The starting design was an 87-residue helical minibinder with no reliably predicted position on its target, the signal recognition particle 19 kDa protein from Nitrososphaerota. All structures and binding effects here are a prediction model's presumably reasonable guesses, and none was measured.

Target sequence: MIRRNGFVIWPIYFDRALSWGKGRRVPLRLSSRSPTVEKLSRAARMLGWQVEVEAAAHPRMGWRKTGRLIVKPDKPLSKQAVIKTLAKELLEQEKRTIK

Starting binder: EHEIIRIIFRIEDIIMDIIVEIARRLHNRIDKAVKKAAKLGKKAAKAAKKAAKKAKDRIDETADILYDIVDDIFDELIDIVKHHHHH

Backbone model:
């Protein structure tokens, strides 16, 4: 049996409007004003990572059905490294969309 | 080599999870204190909410700093292990 291994990544990890107590997992300098599964999926694919989007509500934010990602990086990385790298790519893509 | 890197990654994830959990618990305790203060009256509730916001902001600022410190330490540890492996 082949198990799927990947990191569960929630959009709230990157949300500038949320405190660490509400689920943010990056500092404000790496956070986004509007993190979505669509933007994060695009960021992961640009990095060459495998990504699957799931319809889900975060346990602490059950009234917000934001979805989540299952992300498998192309190299062995910690979950924190995955989160940091996604955050940087998301911010870079947001800068490019200003055009 | 790879096993050492996996252990380092696991330790980093544990430390980051601890930072998140401490921040969450402190936020919850502050929210409870505001609810108790609100039972004392409208003026007490307003004062408690203002103090709570300031305290939560400081907790978040501290967590941002701790993230950077832990991230820098573990980036350096990974680099040392990879550099040693190549030599």
């Amino acid at each position: 049996m082949i198990r799927r291994n990947g990191f569960v990544i929630w959009p709230i990890y990157f949300d500038r409007a949320l405190s660490w107590g509400k689920g943010r997992r990056v500092p404000l300098r790496l956070s986004s004003r509007s993190p979505t599964v669509e933007k994060l999926s695009r960021a992961a694919r640009m990095l060459g990572w495998q990504v699957e989007v799931e319809a889900a509500a975060h346990p602490r934010m059950g009234w917000r059905k934001t979805g989540r990602l299952i992300v498998k990086p192309d190299k062995p990385l910690s979950k924190q490294a995955v989160i940091k790298t996604l955050a940087k790519e998301l911010l870079e893509q947001e800068k490019r969309t200003i055009k | 080599e790879h096993e050492i890197i996996r252990i380092i990654f696991r330790i980093e994830d544990i430390i980051m999870d601890i930072i998140v959990e401490i921040a969450r618990r402190l936020h919850n305790r502050i929210d409870k204190a505001v609810k108790k203060a609100a039972k004392l009256g409208k003026k007490a509730a307003k004062a408690a909410k203002k103090a709570a916001k300031k305290a939560k902001d400081r907790i978040d600022e501290t967590a941002d700093i701790l993230y950077d410190i832990v991230d820098d330490i573990f980036d350096e540890l990974i680099d040392i292990v990879k550099h040693h492996h190549h030599h």

Each candidate made one replacement in the reference, meaning the best binder so far.

The first candidate carried Y67H in helix 2, where the tyrosine had no assignable partners. Predicted affinity fell. The histidine version could not be placed reliably either, so contacts offered no explanation.

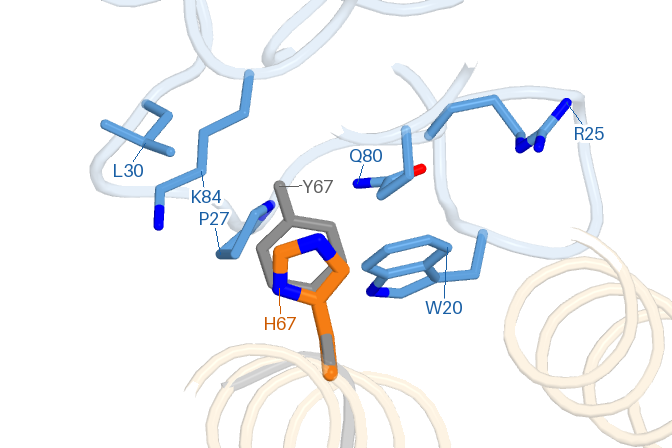
Y67H, with the old side chain gray, the new one orange, and target W20, R25, P27, L30, Q80 and K84 blue. Each close-up shows one of several predicted models, with close polar atoms joined by dashes; the text follows the consensus of the predictions, so the two can differ.

D60W exchanged a helix 2 aspartate, also without defined partners, for a bulky aromatic. This was predicted to destabilize the complex. The binder's position remained uncertain, as did the cause.

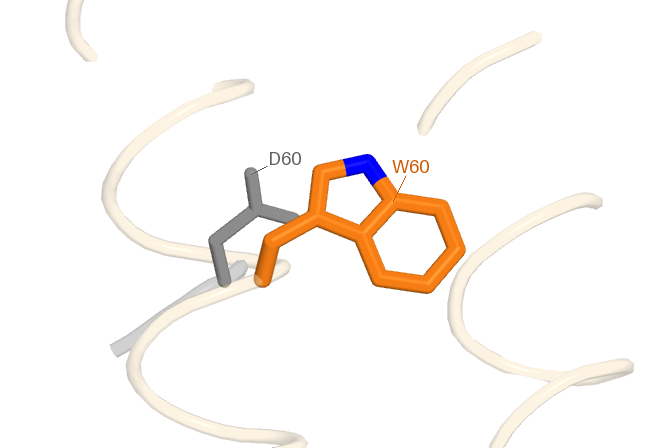
D60W, with the old binder overlaid on the new pose and no target residue close enough to draw.

A23V enlarged a helix 1 alanine whose contacts were likewise unknown. Predicted affinity rose sharply, and this became the reference. The binder now had a well-defined pose, with both helices meeting the target and V23 resting against target W20. Valine's extra methyl groups probably improved the hydrophobic fit around that tryptophan enough to favor one arrangement.

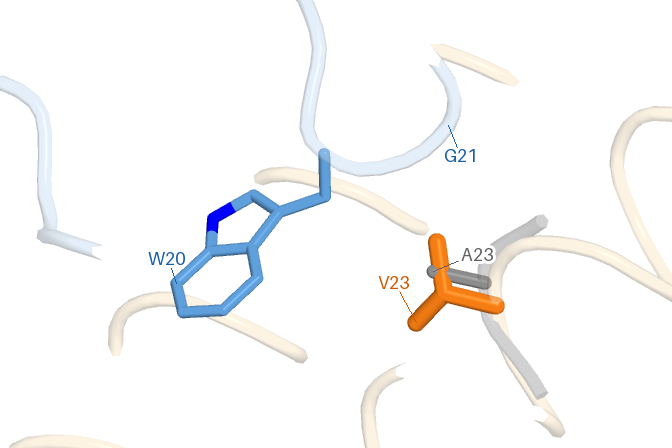
A23V beside target W20 and G21.

On this background, Y67H altered a tyrosine that lay against target W20, P27 and L30. The replacement was predicted to destabilize the complex severely. No dependable pose remained, suggesting that the smaller, more polar histidine could not cover this nonpolar patch.

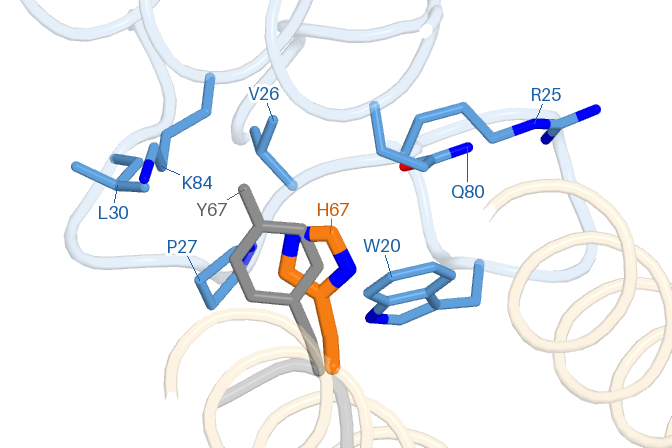
Y67H overlaid on the reference pose, with target W20, R25, V26, P27, L30, Q80 and K84.

D64S replaced a helix 2 aspartate that hydrogen-bonded to target W20 and the L28 backbone, formed a salt bridge with target R24, and touched P27. Predicted affinity fell steeply. The binder lost its defined position, plausibly because serine has neither the charge nor the reach to maintain that network.

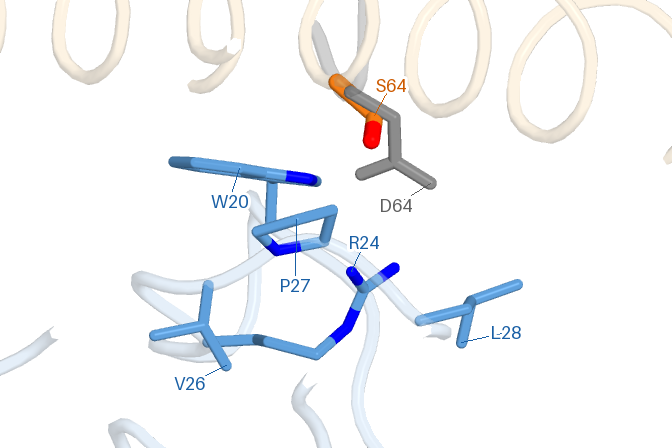
D64S overlaid on the reference pose, with target W20, R24, V26, P27 and L28.

One helical turn away, D60S changed an aspartate that sat against target S19 and W20, hydrogen-bonded to the W20 backbone, and paired with target R24. A large fall in predicted affinity followed. Placement became uncertain, and a short hydroxyl side chain was presumably a poor substitute for the carboxylate.

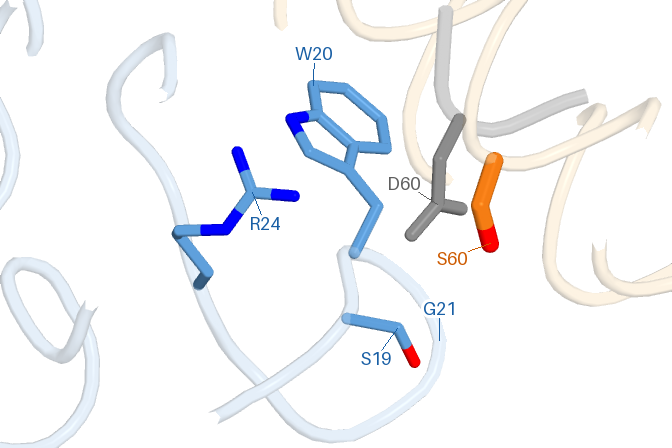
D60S near target S19, W20, G21 and R24.

In helix 1, M16E replaced a methionine nestled against target W20 and Q80. It was predicted to destabilize the complex strongly. The model no longer settled on a pose, perhaps because burying a charge beside the tryptophan was costly.

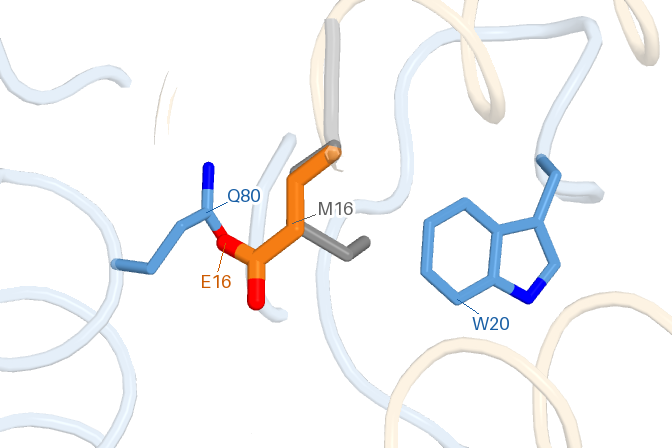
M16E overlaid on the reference pose, with target W20 and Q80.

D13E lengthened a helix 1 aspartate that contacted target S78 and K79 and hydrogen-bonded to the backbone of K79 and Q80. Predicted affinity dropped far below that of the reference. The pose became unreliable even though the charge was unchanged, so those backbone bonds probably depended on aspartate's exact length.

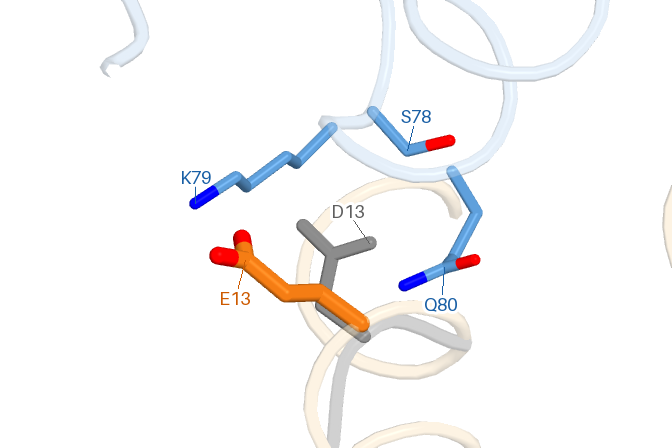
D13E overlaid on the reference pose, with target S78, K79 and Q80.

D60N put an amide in place of the carboxylate that engaged target R24 and the W20 backbone. The predicted result was a much less stable complex. No clear binding position survived. Asparagine is nearly the same size as aspartate, which pointed to charge as the missing ingredient.

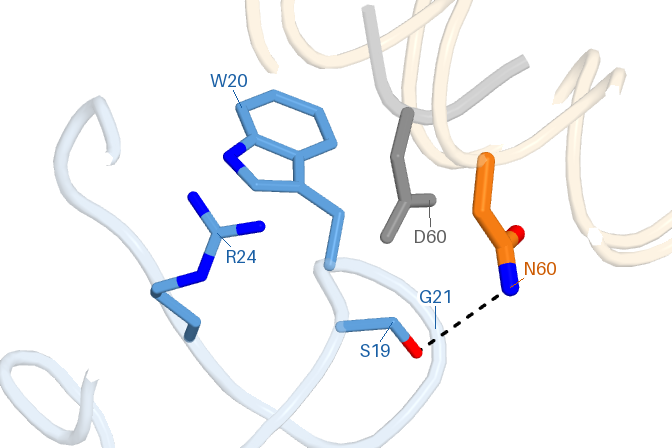
D60N near target S19, W20, G21 and R24.

D60K reversed the charge of that same partner of target R24. Predicted affinity fell heavily. This candidate also lacked a trustworthy pose; lysine could not preserve the salt bridge and would likely repel the arginine.

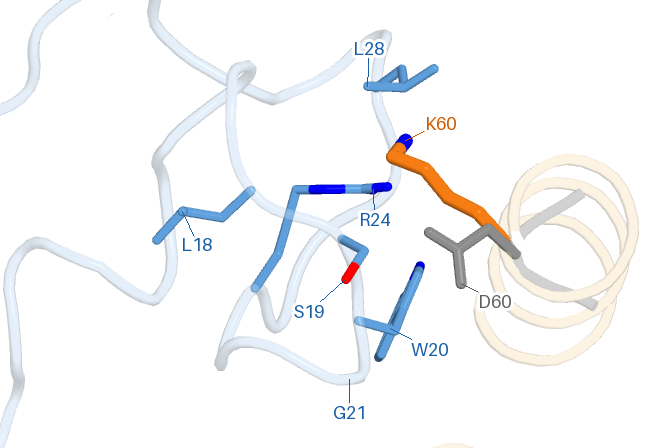
D60K overlaid on the reference pose, with target L18, S19, W20, G21, R24 and L28.

F9N replaced a helix 1 phenylalanine lying along the target loop of P76, L77 and S78. It was predicted to stabilize the complex and joined A23V in the reference. N9 still touched L77 and S78, and it now hydrogen-bonded to the P76 backbone. A small polar group apparently suited this stretch of backbone better than an aromatic ring did.

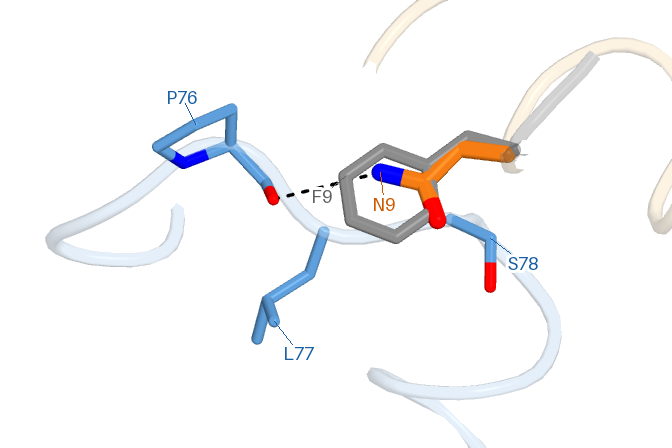
F9N beside target P76, L77 and S78.

With N9 in place, Y67H again changed the tyrosine covering target W20, P27 and L30. Predicted affinity plunged. The binder could no longer be positioned with confidence, consistent with a continuing need for the larger ring.

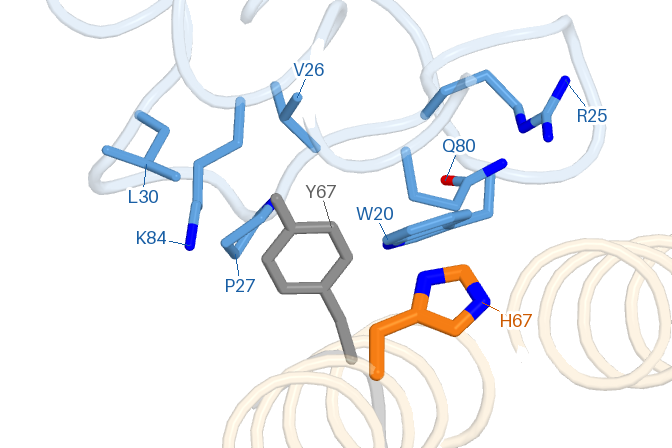
Y67H overlaid on the reference pose, among target W20, R25, V26, P27, L30, Q80 and K84.

D64V put a branched hydrocarbon where aspartate had engaged target W20, R24, P27 and L28. This was predicted to destabilize the complex greatly. The defined pose disappeared, probably because valine's side chain can form neither hydrogen bonds nor a salt bridge.

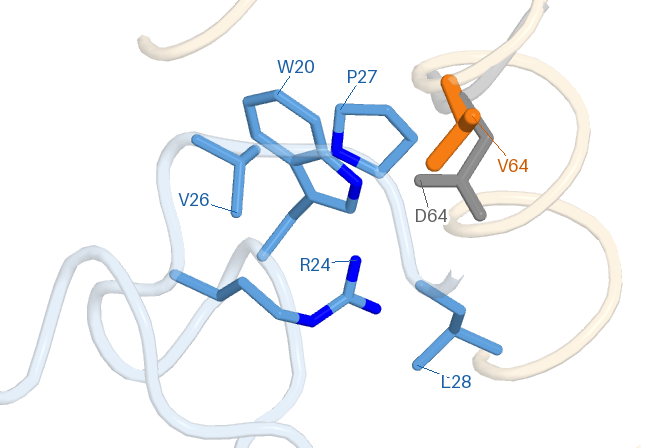
D64V overlaid on the reference pose, with target W20, R24, V26, P27 and L28.

R24G removed the side chain of the binder's own R24, a helix 1 residue with no persistent target contact. Predicted affinity fell a long way. Glycine made no lasting contact either, and binder Y67 lost touch with target L30. Those contacts hardly explained so large an effect, but glycine's flexibility may have weakened the helix next to V23.

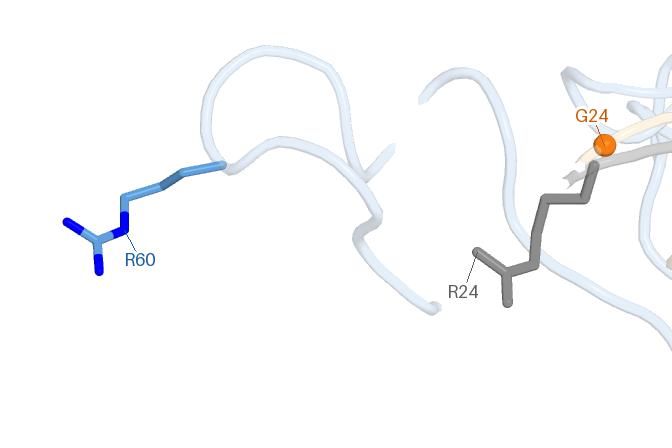
Binder replacement R24G near target R60.

D64L tried a larger hydrophobic residue in place of the aspartate bonded to target W20, R24 and L28. The complex was predicted to become far less stable. As with serine and valine, no convincing pose emerged, suggesting that added bulk could not make up for the lost polar bonds.

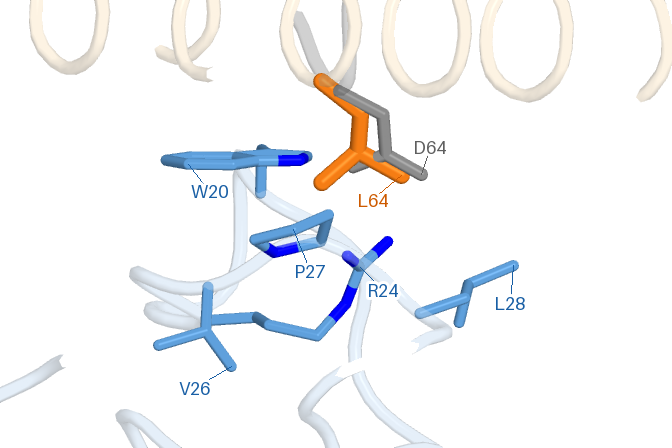
D64L overlaid on the reference pose, with target W20, R24, V26, P27 and L28.

H27Q replaced a helix 1 histidine that leaned on target G21. Predicted affinity rose, and the replacement was carried forward with A23V and F9N. Q27 only grazed target S19 and G21, while binder D60 stopped packing against target W20 and binder Y67 against target L30. The contacts did not account for the gain.

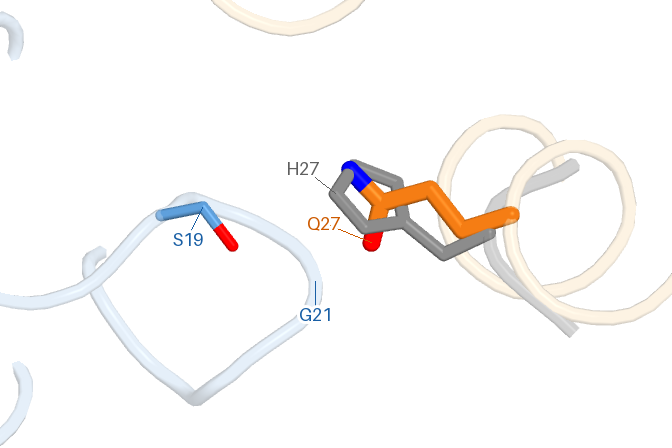
H27Q beside target S19 and G21.

V20W enlarged a helix 1 valine seated against target W20 and R25. It was predicted to destabilize the complex. The new tryptophan kept both contacts and hydrogen-bonded to the backbone of target W20, and binder Q27 gained a hydrogen bond to the target G21 backbone. The added bonds left the loss unexplained, though accommodating the large ring may have introduced strain.

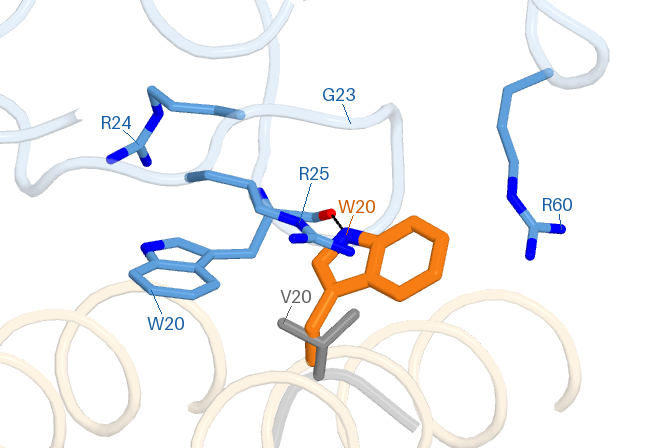
Binder replacement V20W among target W20, G23, R24, R25 and R60.

R24M changed the binder arginine that, in this reference, lay against the similarly charged target R60. Predicted affinity was essentially unchanged, so the reference kept its arginine. Methionine merely brushed target G21, and any relief from repulsion may have been offset by lost packing. Both residues favor helices, which fitted the idea that glycine had disturbed the backbone.

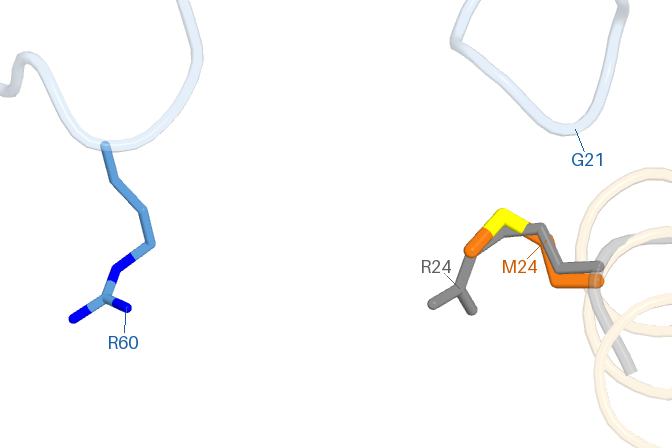
Binder replacement R24M with target G21 and R60.

D13E was then applied to this reference, where the aspartate still touched target S78 and held the K79 and Q80 backbone. Predicted affinity fell. Glutamate only skimmed K79 and Q80. Binder Q27 gained a hydrogen bond to target S19, but binder E12 lost its bond to target S78, and binder M16 came away from target W20. The extra methylene seemingly disrupted both the local fit and its neighbors.

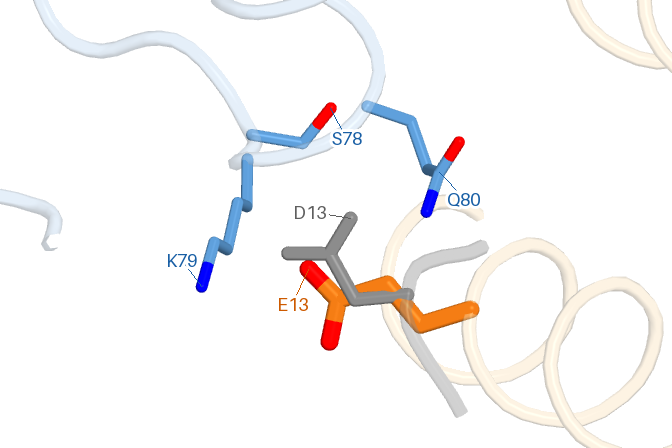
D13E beside target S78, K79 and Q80.

The best design overall combined F9N, A23V and H27Q. It had a confidently modelled interface and far higher predicted affinity than the start.

Final binder: EHEIIRIINRIEDIIMDIIVEIVRRLQNRIDKAVKKAAKLGKKAAKAAKKAAKKAKDRIDETADILYDIVDDIFDELIDIVKHHHHH

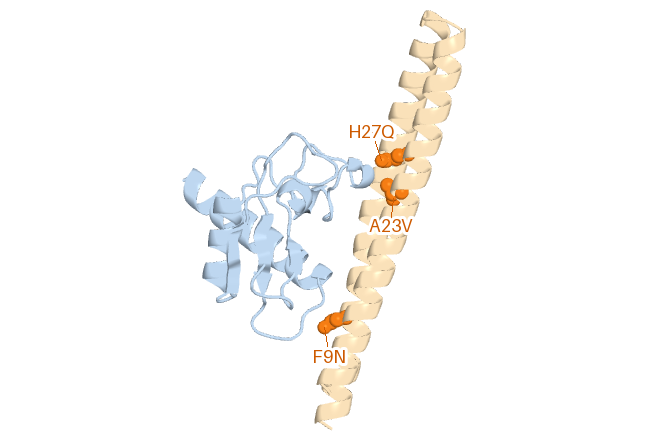
The whole final complex, with the target pale blue, the binder pale orange, and the side chains changed by F9N, A23V and H27Q as orange spheres.

For this target, the predictions favored surrounding its W20 with largely nonpolar side chains from both binder helices: M16, V20, V23, A63 and Y67. Size mattered, since valine did better than alanine at 23 and better than tryptophan at 20. Beside that cluster, they favored aspartates at binder positions 60 and 64, which paired with target R24 and bonded to nearby backbone. Binder D68 also formed a salt bridge with target R29, as did D71 and D75 with target K84, though these positions were never varied.

Along target P76 to Q80, the preferred binder residues were short and polar, with asparagine at 9 and aspartate at 13 bonding to the backbone. Glutamine was preferred to histidine at binder position 27, while position 24 accepted arginine or methionine. The predictions argued against losing the carboxylate at 60 or 64, lengthening it at 13, or introducing glutamate at 16, tryptophan at 20, glycine at 24 or histidine at 67.